The starting design is a 92-residue minibinder set against a PepSY domain-containing protein from Nocardia.

Target sequence: MLIVGLVVVILALTRNSGSHTAAPVPPTPPLSAALSCPSRVDGAVTIGNGAGGTDSGTAAILGFQHGFYSERSGAVARSFVAPDAANVSTPEIIQKAIDEQIPRGTTYCLRVEQLAGDRYNVDLTEHRPDGTTTVYRQQVSTVVRDNKNLIYAINER

Starting binder: MKLYIRYLQIISGDYVDQIVELYRYDPDDPDYYELLAVFRYKAPRELGFNQDVEISAPVDVKSEEELKRIAEEAAKVRSVEEIRELLRRLRQ

Predicted starting complex, target first:
């Protein structure tokens, strides 16, 4: 008699999680999440989709994404990145990604949390015209060059 | 029925978890989500996997047969491209 198969099925329901267990946050309702990204600063956290600048690391991060999503310009986006940045593509490669992968009408919102002077947790929420929502979770570092705060690296988190 | 599909790509060292979740939701109650199914696939990390991604969309489902078909397709998703393609078809 073969008895072995019965036990294996039950154990599949008690799988061990890996080193990262995502406890799912309930999904945001689709319609209300698509409508606004109000500017807010709350302690170390900035929420927004404005044009940014180079006066702070947070401003550089905002400027990069505004150049990418709103202006749809690889050159403008890259202007917020240090020339010697390790893992950020050239303006031409960024432009190609915008043109080929980001539909017009795509909206976005940033949540930028400053961890230390030059390190940031960034949640980028993207809403596409097909009704899908995408969240990218990044860690960003910045440097100062010629009195400008610029992105130095964009890494996973 | 109001269905909400969420795809998660989670990088954990040398591995990538790919999870598709199916929820029933109520458009009039933003706190109501009922989990219907979870499909998890864990694979070795390959070059090119460099960030966590969450992709989600609402889908209107007309029948139990359509829900079963969606669940079968969701269980087979193995990439960001595949979930985007699935959601694009379901949203048309």
């Amino acid at each position: 008699m073969l008895i072995v198969g019965l036990v294996v099925v039950i154990l599949a329901l008690t799988r061990n999680s890996g080193s990262h267990t995502a406890a799912p946050v309930p999904p945001t309702p689709p319609l209300s999440a698509a409508l606004s990204c109000p500017s807010r600063v709350d302690g170390a956290v900035t929420i927004g989709n404005g044009a940014g600048g180079t006066d702070s690391g947070t401003a550089a991060i905002l400027g990069f994404q505004h150049g990418f999503y709103s202006e749809r310009s690889g050159a403008v986006a890259r202007s917020f990145v240090a020339p010697d940045a390790a893992n950020v593509s050239t303006p031409e490669i960024i432009q190609k990604a915008i043109d080929e992968q980001i539909p017009r009408g795509t909206t976005y919102c940033l949540r930028v949390e400053q961890l230390a002077g030059d390190r940031y947790n960034v949640d980028l929420t993207e809403h596409r015209p097909d009704g899908t929502t995408t969240v990218y979770r990044q860690q960003v570092s910045t440097v100062v060059r010629d009195n400008k705060n610029l992105i130095y690296a964009i890494n996973e988190r | 029925m109001k269905l909400y599909i969420r795809y998660l790509q989670i990088i954990s060292g040398d591995y990538v978890d790919q999870i598709v979740e199916l929820y029933r939701y109520d458009p009039d109650d933003p706190d109501y989500y009922e989990l219907l199914a979870v499909f998890r696939y864990k694979a070795p990390r390959e070059l090119g996997f460099n960030q966590d991604v969450e992709i989600s969309a609402p889908v209107d489902v007309k029948s139990e047969e359509e829900l079963k078909r969606i669940a079968e397709e969701a269980a087979k998703v193995r990439s960001v491209e595949e979930i985007r393609e699935l959601l694009r078809r379901l949203r048309q």

The binder's fourth strand runs alongside a target strand, with Glu54 and Ser56 making backbone hydrogen bonds to target Val135 and Thr133. Its second helix brings Arg84, Leu87 and Arg91 to the same region. Binder Tyr4, Tyr23, Tyr25 and Tyr33 meet a proline-rich target loop, while Ile11 and Arg45 reach target Glu156. All structures and outcomes here are model predictions, so experiments could tell a different story.

Each trial makes one or more swaps in the incumbent, the best binder so far, and is compared with it.

## Trial 1: Arg6

Swapping arginine 6 to lysine makes the design less likely to bind, by the model. Arg6, on the first strand, hydrogen bonds to the backbone of target Val25, and the variant cannot be placed reliably. Lysine keeps the charge, so arginine's reach or hydrogen-bonding geometry probably matters.

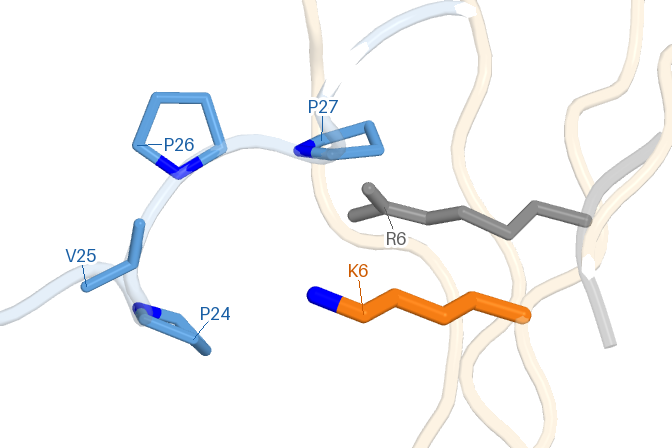
Arginine 6 to lysine, with the old side chain gray, the new one orange and target Pro24 through Pro27 blue. Here and below, any dashes link polar atoms that lie close in one sampled model; only those that persist from model to model count as bonds in the text.

## Trial 2: Gln51 and Ala57

With glutamine 51 to glutamate and alanine 57 to leucine, the predicted effect is negative. Gln51 rests on target Tyr136 from a loop, and Ala57 meets target Thr132 from the fourth strand. No dependable pose emerges. Leucine might crowd the paired strands, but the new charge could also be responsible.

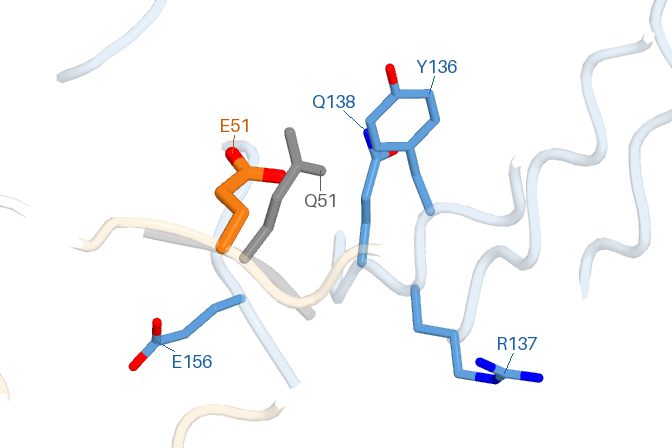
Glutamine 51 to glutamate, overlaid on the earlier pose near target Tyr136, Gln138 and Glu156.

## Trial 3: Gln51

Changing glutamine 51 to phenylalanine leaves predicted binding about the same. The residue gives up target Tyr136 and lies against Gln138, Ile154 and Asn155 instead, apparently an even trade. The starting design remains the incumbent.

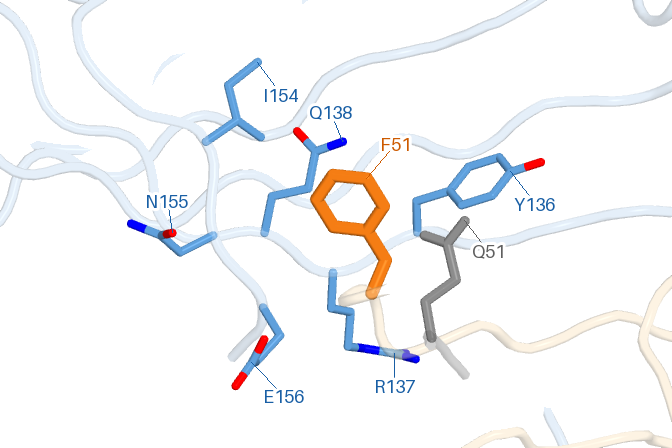
Glutamine 51 to phenylalanine among target Tyr136, Gln138, Ile154 and Asn155.

## Trial 4: Tyr4 and Leu87

Tyrosine 4 to aspartate with leucine 87 to glutamate is expected to give a weaker binder. Tyr4, on the first strand, covers target Pro27 and Pro30, and Leu87 touches target Thr132. The variant's placement is uncertain. Both swaps replace a packing surface with a carboxylate, which is costly to bury, so either could hurt.

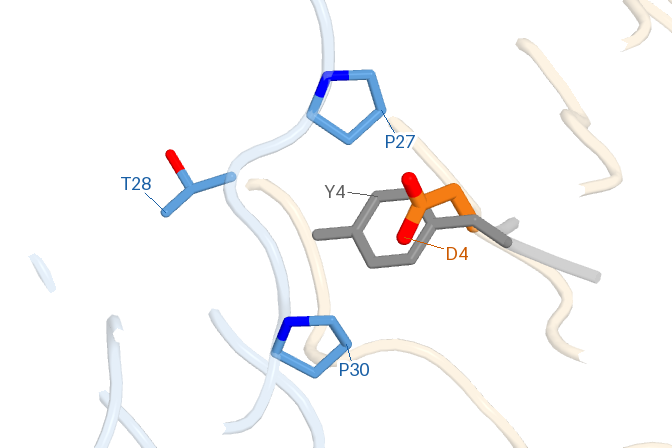
Tyrosine 4 to aspartate, overlaid on the earlier pose beside target Pro27, Thr28 and Pro30.

## Trial 5: Pro58

After swapping proline 58 to methionine, the design is predicted to bind worse. Pro58, on the fourth strand, sits against target Pro30, and the variant finds no convincing fit. A compact, rigid ring may suit this spot better than a long, flexible chain.

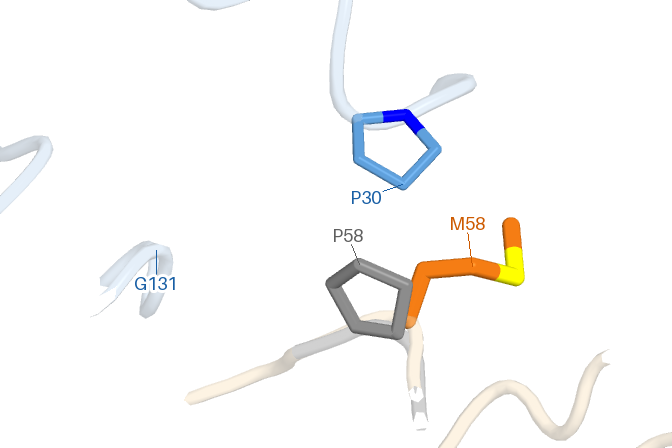
Proline 58 to methionine, overlaid on the earlier pose near target Pro30 and Gly131.

## Trial 6: Tyr4 and Arg40

Tyrosine 4 to isoleucine and arginine 40 to histidine together have a negative predicted effect. The model cannot settle on a complex. Arg40, on the third strand, has no lasting target contact, so suspicion falls on losing the aromatic ring over target Pro27 and Pro30, although the trial cannot separate the swaps.

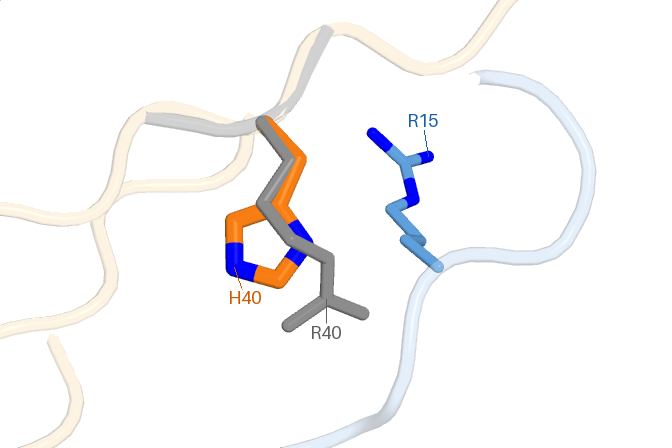
Arginine 40 to histidine, overlaid on the earlier pose with target Arg15.

## Trial 7: Arg40 and Arg84

Combining arginine 40 to leucine with arginine 84 to glutamine makes binding less likely, by the model. Arg84 sits near the like charge of target Arg128 but hydrogen bonds to Thr134 and Tyr136. Those bonds may outweigh the repulsion, though with Arg40 also changed and no trustworthy pose, that is tentative.

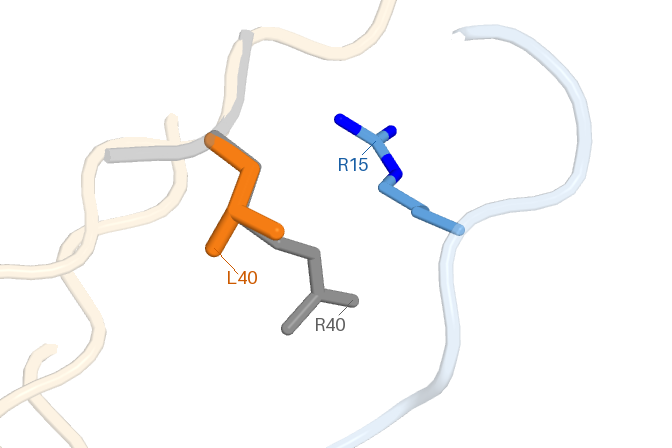
Arginine 40 to leucine, overlaid on the earlier pose with target Arg15.

## Trial 8: Tyr33 and Phe49

The modelled interface deteriorates with tyrosine 33 to phenylalanine and phenylalanine 49 to isoleucine. Tyr33, on the third strand, lies against target Pro27 and hydrogen bonds to its backbone, whereas the binder's loop residue Phe49 only grazes target Glu156. The new contacts are unresolved, but the missing hydroxyl is a plausible cause.

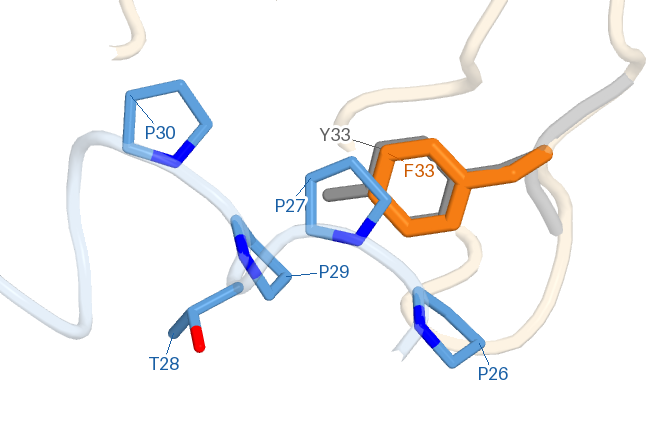
Tyrosine 33 to phenylalanine, overlaid on the earlier pose along target Pro26 through Pro30.

## Trial 9: Tyr33 and Leu87

A variant carrying tyrosine 33 to isoleucine and leucine 87 to histidine is predicted to bind worse. It has no well-defined pose. Isoleucine offers target Pro27 neither ring nor hydroxyl, and histidine is a more polar neighbour for target Thr132, so both may contribute.

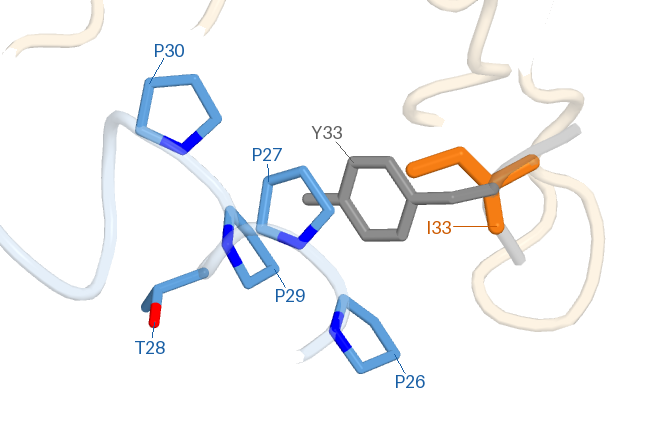
Tyrosine 33 to isoleucine, overlaid on the earlier pose along target Pro26 through Pro30.

## Trial 10: Ile11

Swapping isoleucine 11 to proline is expected to give a far stronger binder, which becomes the incumbent. This first-strand position touches target Glu156 both before and after, and binder Tyr4 actually loses target Pro30. The contacts do not explain the gain. Proline restricts the backbone and may favor a shape that suits the target.

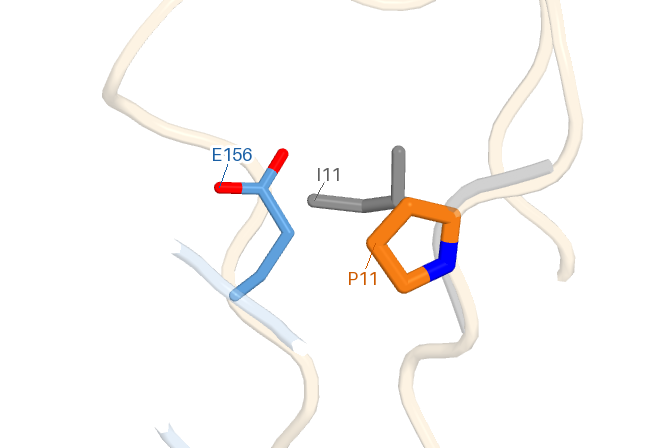
Isoleucine 11 to proline beside target Glu156, with the old binder overlaid on the new pose.

## Trial 11: Gln51

Glutamine 51 to alanine, made on the Pro11 incumbent, has a negative predicted effect. Where glutamine leans on target Tyr136, alanine only brushes Glu156, and the binder shifts. In this version of the binder, the lost packing seems to go uncompensated.

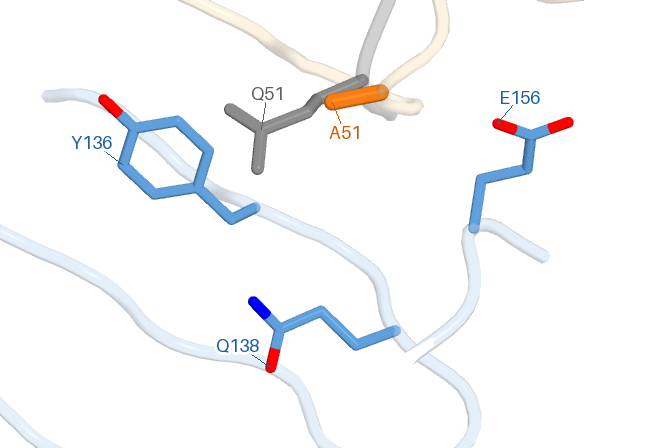
Glutamine 51 to alanine near target Tyr136, Gln138 and Glu156.

## Trial 12: Gln51 and Val80

Pairing glutamine 51 to alanine with valine 80 to isoleucine leaves predicted binding essentially unchanged, and the incumbent stays. Ala51 skims target Tyr136 and Glu156, the binder moves, and its Tyr4 regains target Pro30. Comparison with trial 11 suggests that Ile80 offsets the alanine's cost. Any help is probably indirect, since neither residue at this second-helix position holds a target contact.

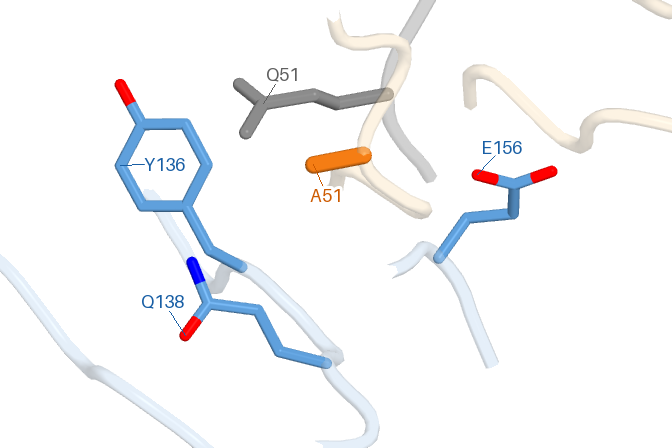
Glutamine 51 to alanine with target Tyr136, Gln138 and Glu156.

## Trial 13: Ala43 and Phe49

With alanine 43 to glycine and phenylalanine 49 to isoleucine, the modelled interface improves, and both join Pro11 in the incumbent. Neither position 43, on the third strand, nor position 49 consistently touches the target before or after. The binder repositions and its Tyr4 recovers target Pro30, suggesting an indirect effect that cannot be assigned to either swap. Ile49 being acceptable here also adds to the suspicion on Phe33 in trial 8.

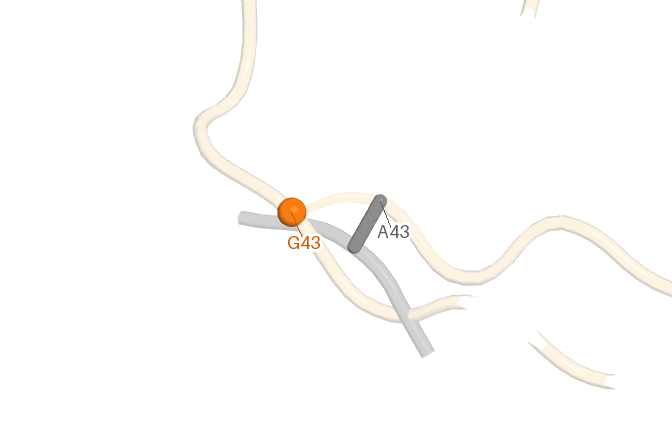
Alanine 43 to glycine, with no target residue near enough to draw.

## Trial 14: Tyr4 and Leu35

Tyrosine 4 to arginine plus leucine 35 to valine leaves the design far less likely to bind, by the model. Tyr4 covers target Pro27 and Pro30 and hydrogen bonds to the Thr28 backbone, while arginine finds no stable partner. Position 35, on the third strand, moves from target Pro24 to Thr21.

As the pose changes, binder Tyr23 and Tyr33 lose their packing against target Pro27, and binder Leu87 leaves target Thr132. A new contact between binder Phe39 and target Val9 apparently cannot compensate. The tyrosines may work as a cluster, though Val35 could share the blame.

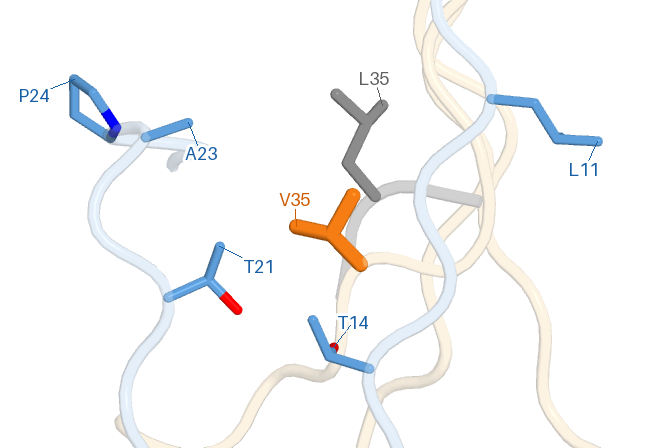
Leucine 35 to valine near target Leu11, Thr21 and Pro24.

## Trial 15: Glu34 and Val38

For glutamate 34 to arginine with valine 38 to isoleucine, the predicted effect is strongly negative. Neither third-strand residue has a persistent target contact in the incumbent, and the variant cannot be positioned with confidence. The contacts leave open whether the charge reversal or the added bulk is responsible.

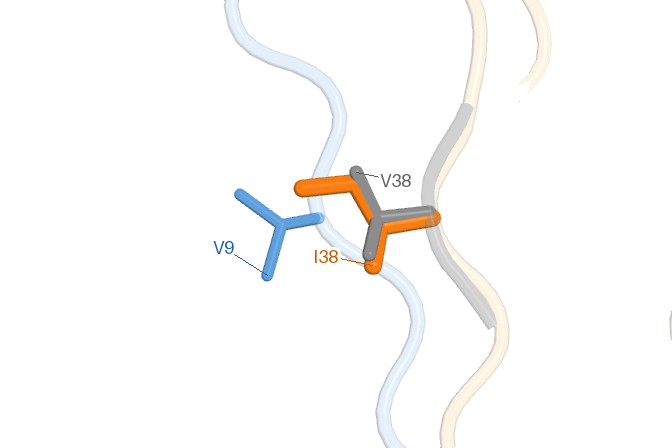
Valine 38 to isoleucine, overlaid on the earlier pose beside target Val9.

## Trial 16: Ile55 and Leu87

Isoleucine 55 to lysine and leucine 87 to methionine are expected to make a much weaker binder. The original side chains lie against target Thr134 and Thr132, respectively, and no reliable complex emerges without them. Lysine may bury a charge alongside the paired strands, although methionine's part is not isolated.

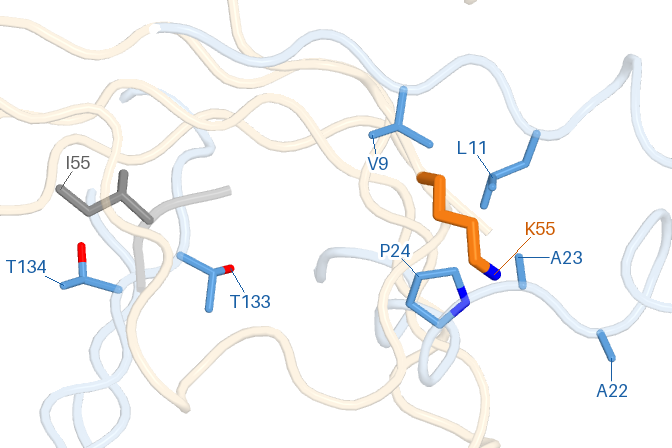
Isoleucine 55 to lysine, overlaid on the earlier pose near target Val9, Leu11, Pro24 and Thr134.

## Trial 17: Gln51 and Val80

With glutamine 51 to alanine and valine 80 to isoleucine, now alongside Gly43 and Ile49, the design is predicted to bind far better and becomes the incumbent. Ala51 keeps glutamine's packing against target Tyr136 and Gln138 but loses its hydrogen bond to Gln138. Ile80 still has no regular target partner. Binder Asn50 gains a hydrogen bond to the backbone of target Ile154, while binder Asp52 stops packing against target Arg137.

The smaller residue may let the loop settle more favorably, though the credit belongs to the pair. The same swaps are neutral in trial 12, so their value appears to depend on the changes at positions 43 and 49.

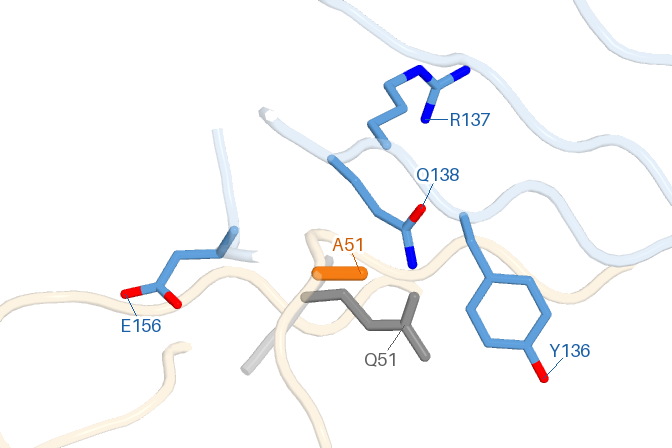
Glutamine 51 to alanine among target Tyr136, Arg137, Gln138 and Glu156.

## Trial 18: Glu54 and Arg84

After glutamate 54 to aspartate and arginine 84 to glutamine, the modelled interface deteriorates sharply. Glu54 forms a salt bridge with target Arg137. Arg84 by now bridges to target Glu126 and rests against Arg128, besides bonding to Thr134 and Tyr136. The variant has no credible placement. Aspartate shortens the reach and glutamine removes a charge, so both salt bridges may suffer.

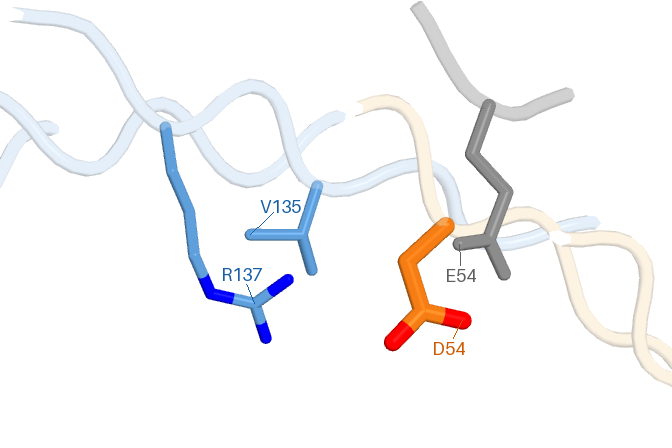
Glutamate 54 to aspartate beside target Val135 and Arg137.

## The resulting design

The best design comes from trial 17 and is predicted to bind far better than the start, with a confidently modelled interface. It carries Pro11, Gly43, Ile49, Ala51 and Ile80.

Final binder: MKLYIRYLQIPSGDYVDQIVELYRYDPDDPDYYELLAVFRYKGPRELGINADVEISAPVDVKSEEELKRIAEEAAKVRSIEEIRELLRRLRQ

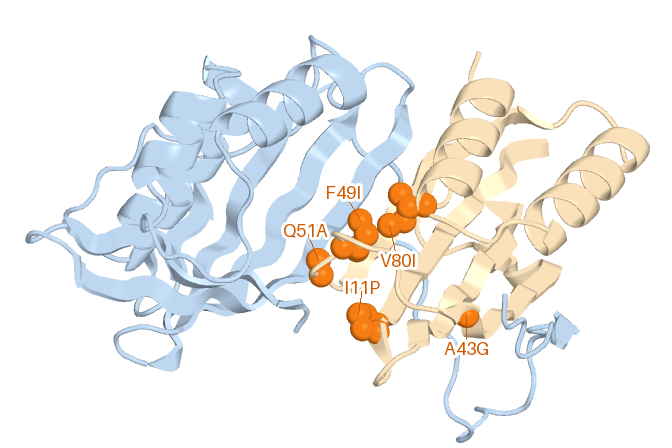
The whole final complex, with the target pale blue, the binder pale orange and side chains that differ from the start as orange spheres.

## What this target wants

The predictions favor a binder strand whose residues 52, 54 and 56 pair with the backbone of target Arg137, Val135 and Thr133. Nonpolar binder residues Val53, Ile55, Ala57 and Leu87 cover target Tyr136, Thr134 and Thr132. Long charged side chains, Glu54, Arg84 and Arg45, complement target Arg137, Glu126 and Glu156. In the final model, the binder's third strand also meets the target's hydrophobic N-terminal stretch, pairing Val38 with target Val9.

At the proline-rich target loop, the model favors binder tyrosines, especially at 4 and 33, along with Arg6 and Pro58. Variants that remove those rings, put charges at 4, 55 or 87, or replace Arg84 are all predicted to bind worse, so avoid such swaps, bearing in mind that they come in pairs here.

The predicted gains leave those anchors in place: proline at 11, Gly43 with Ile49, and then Ala51 with Ile80, a pair that the model favors only once Gly43 and Ile49 are present.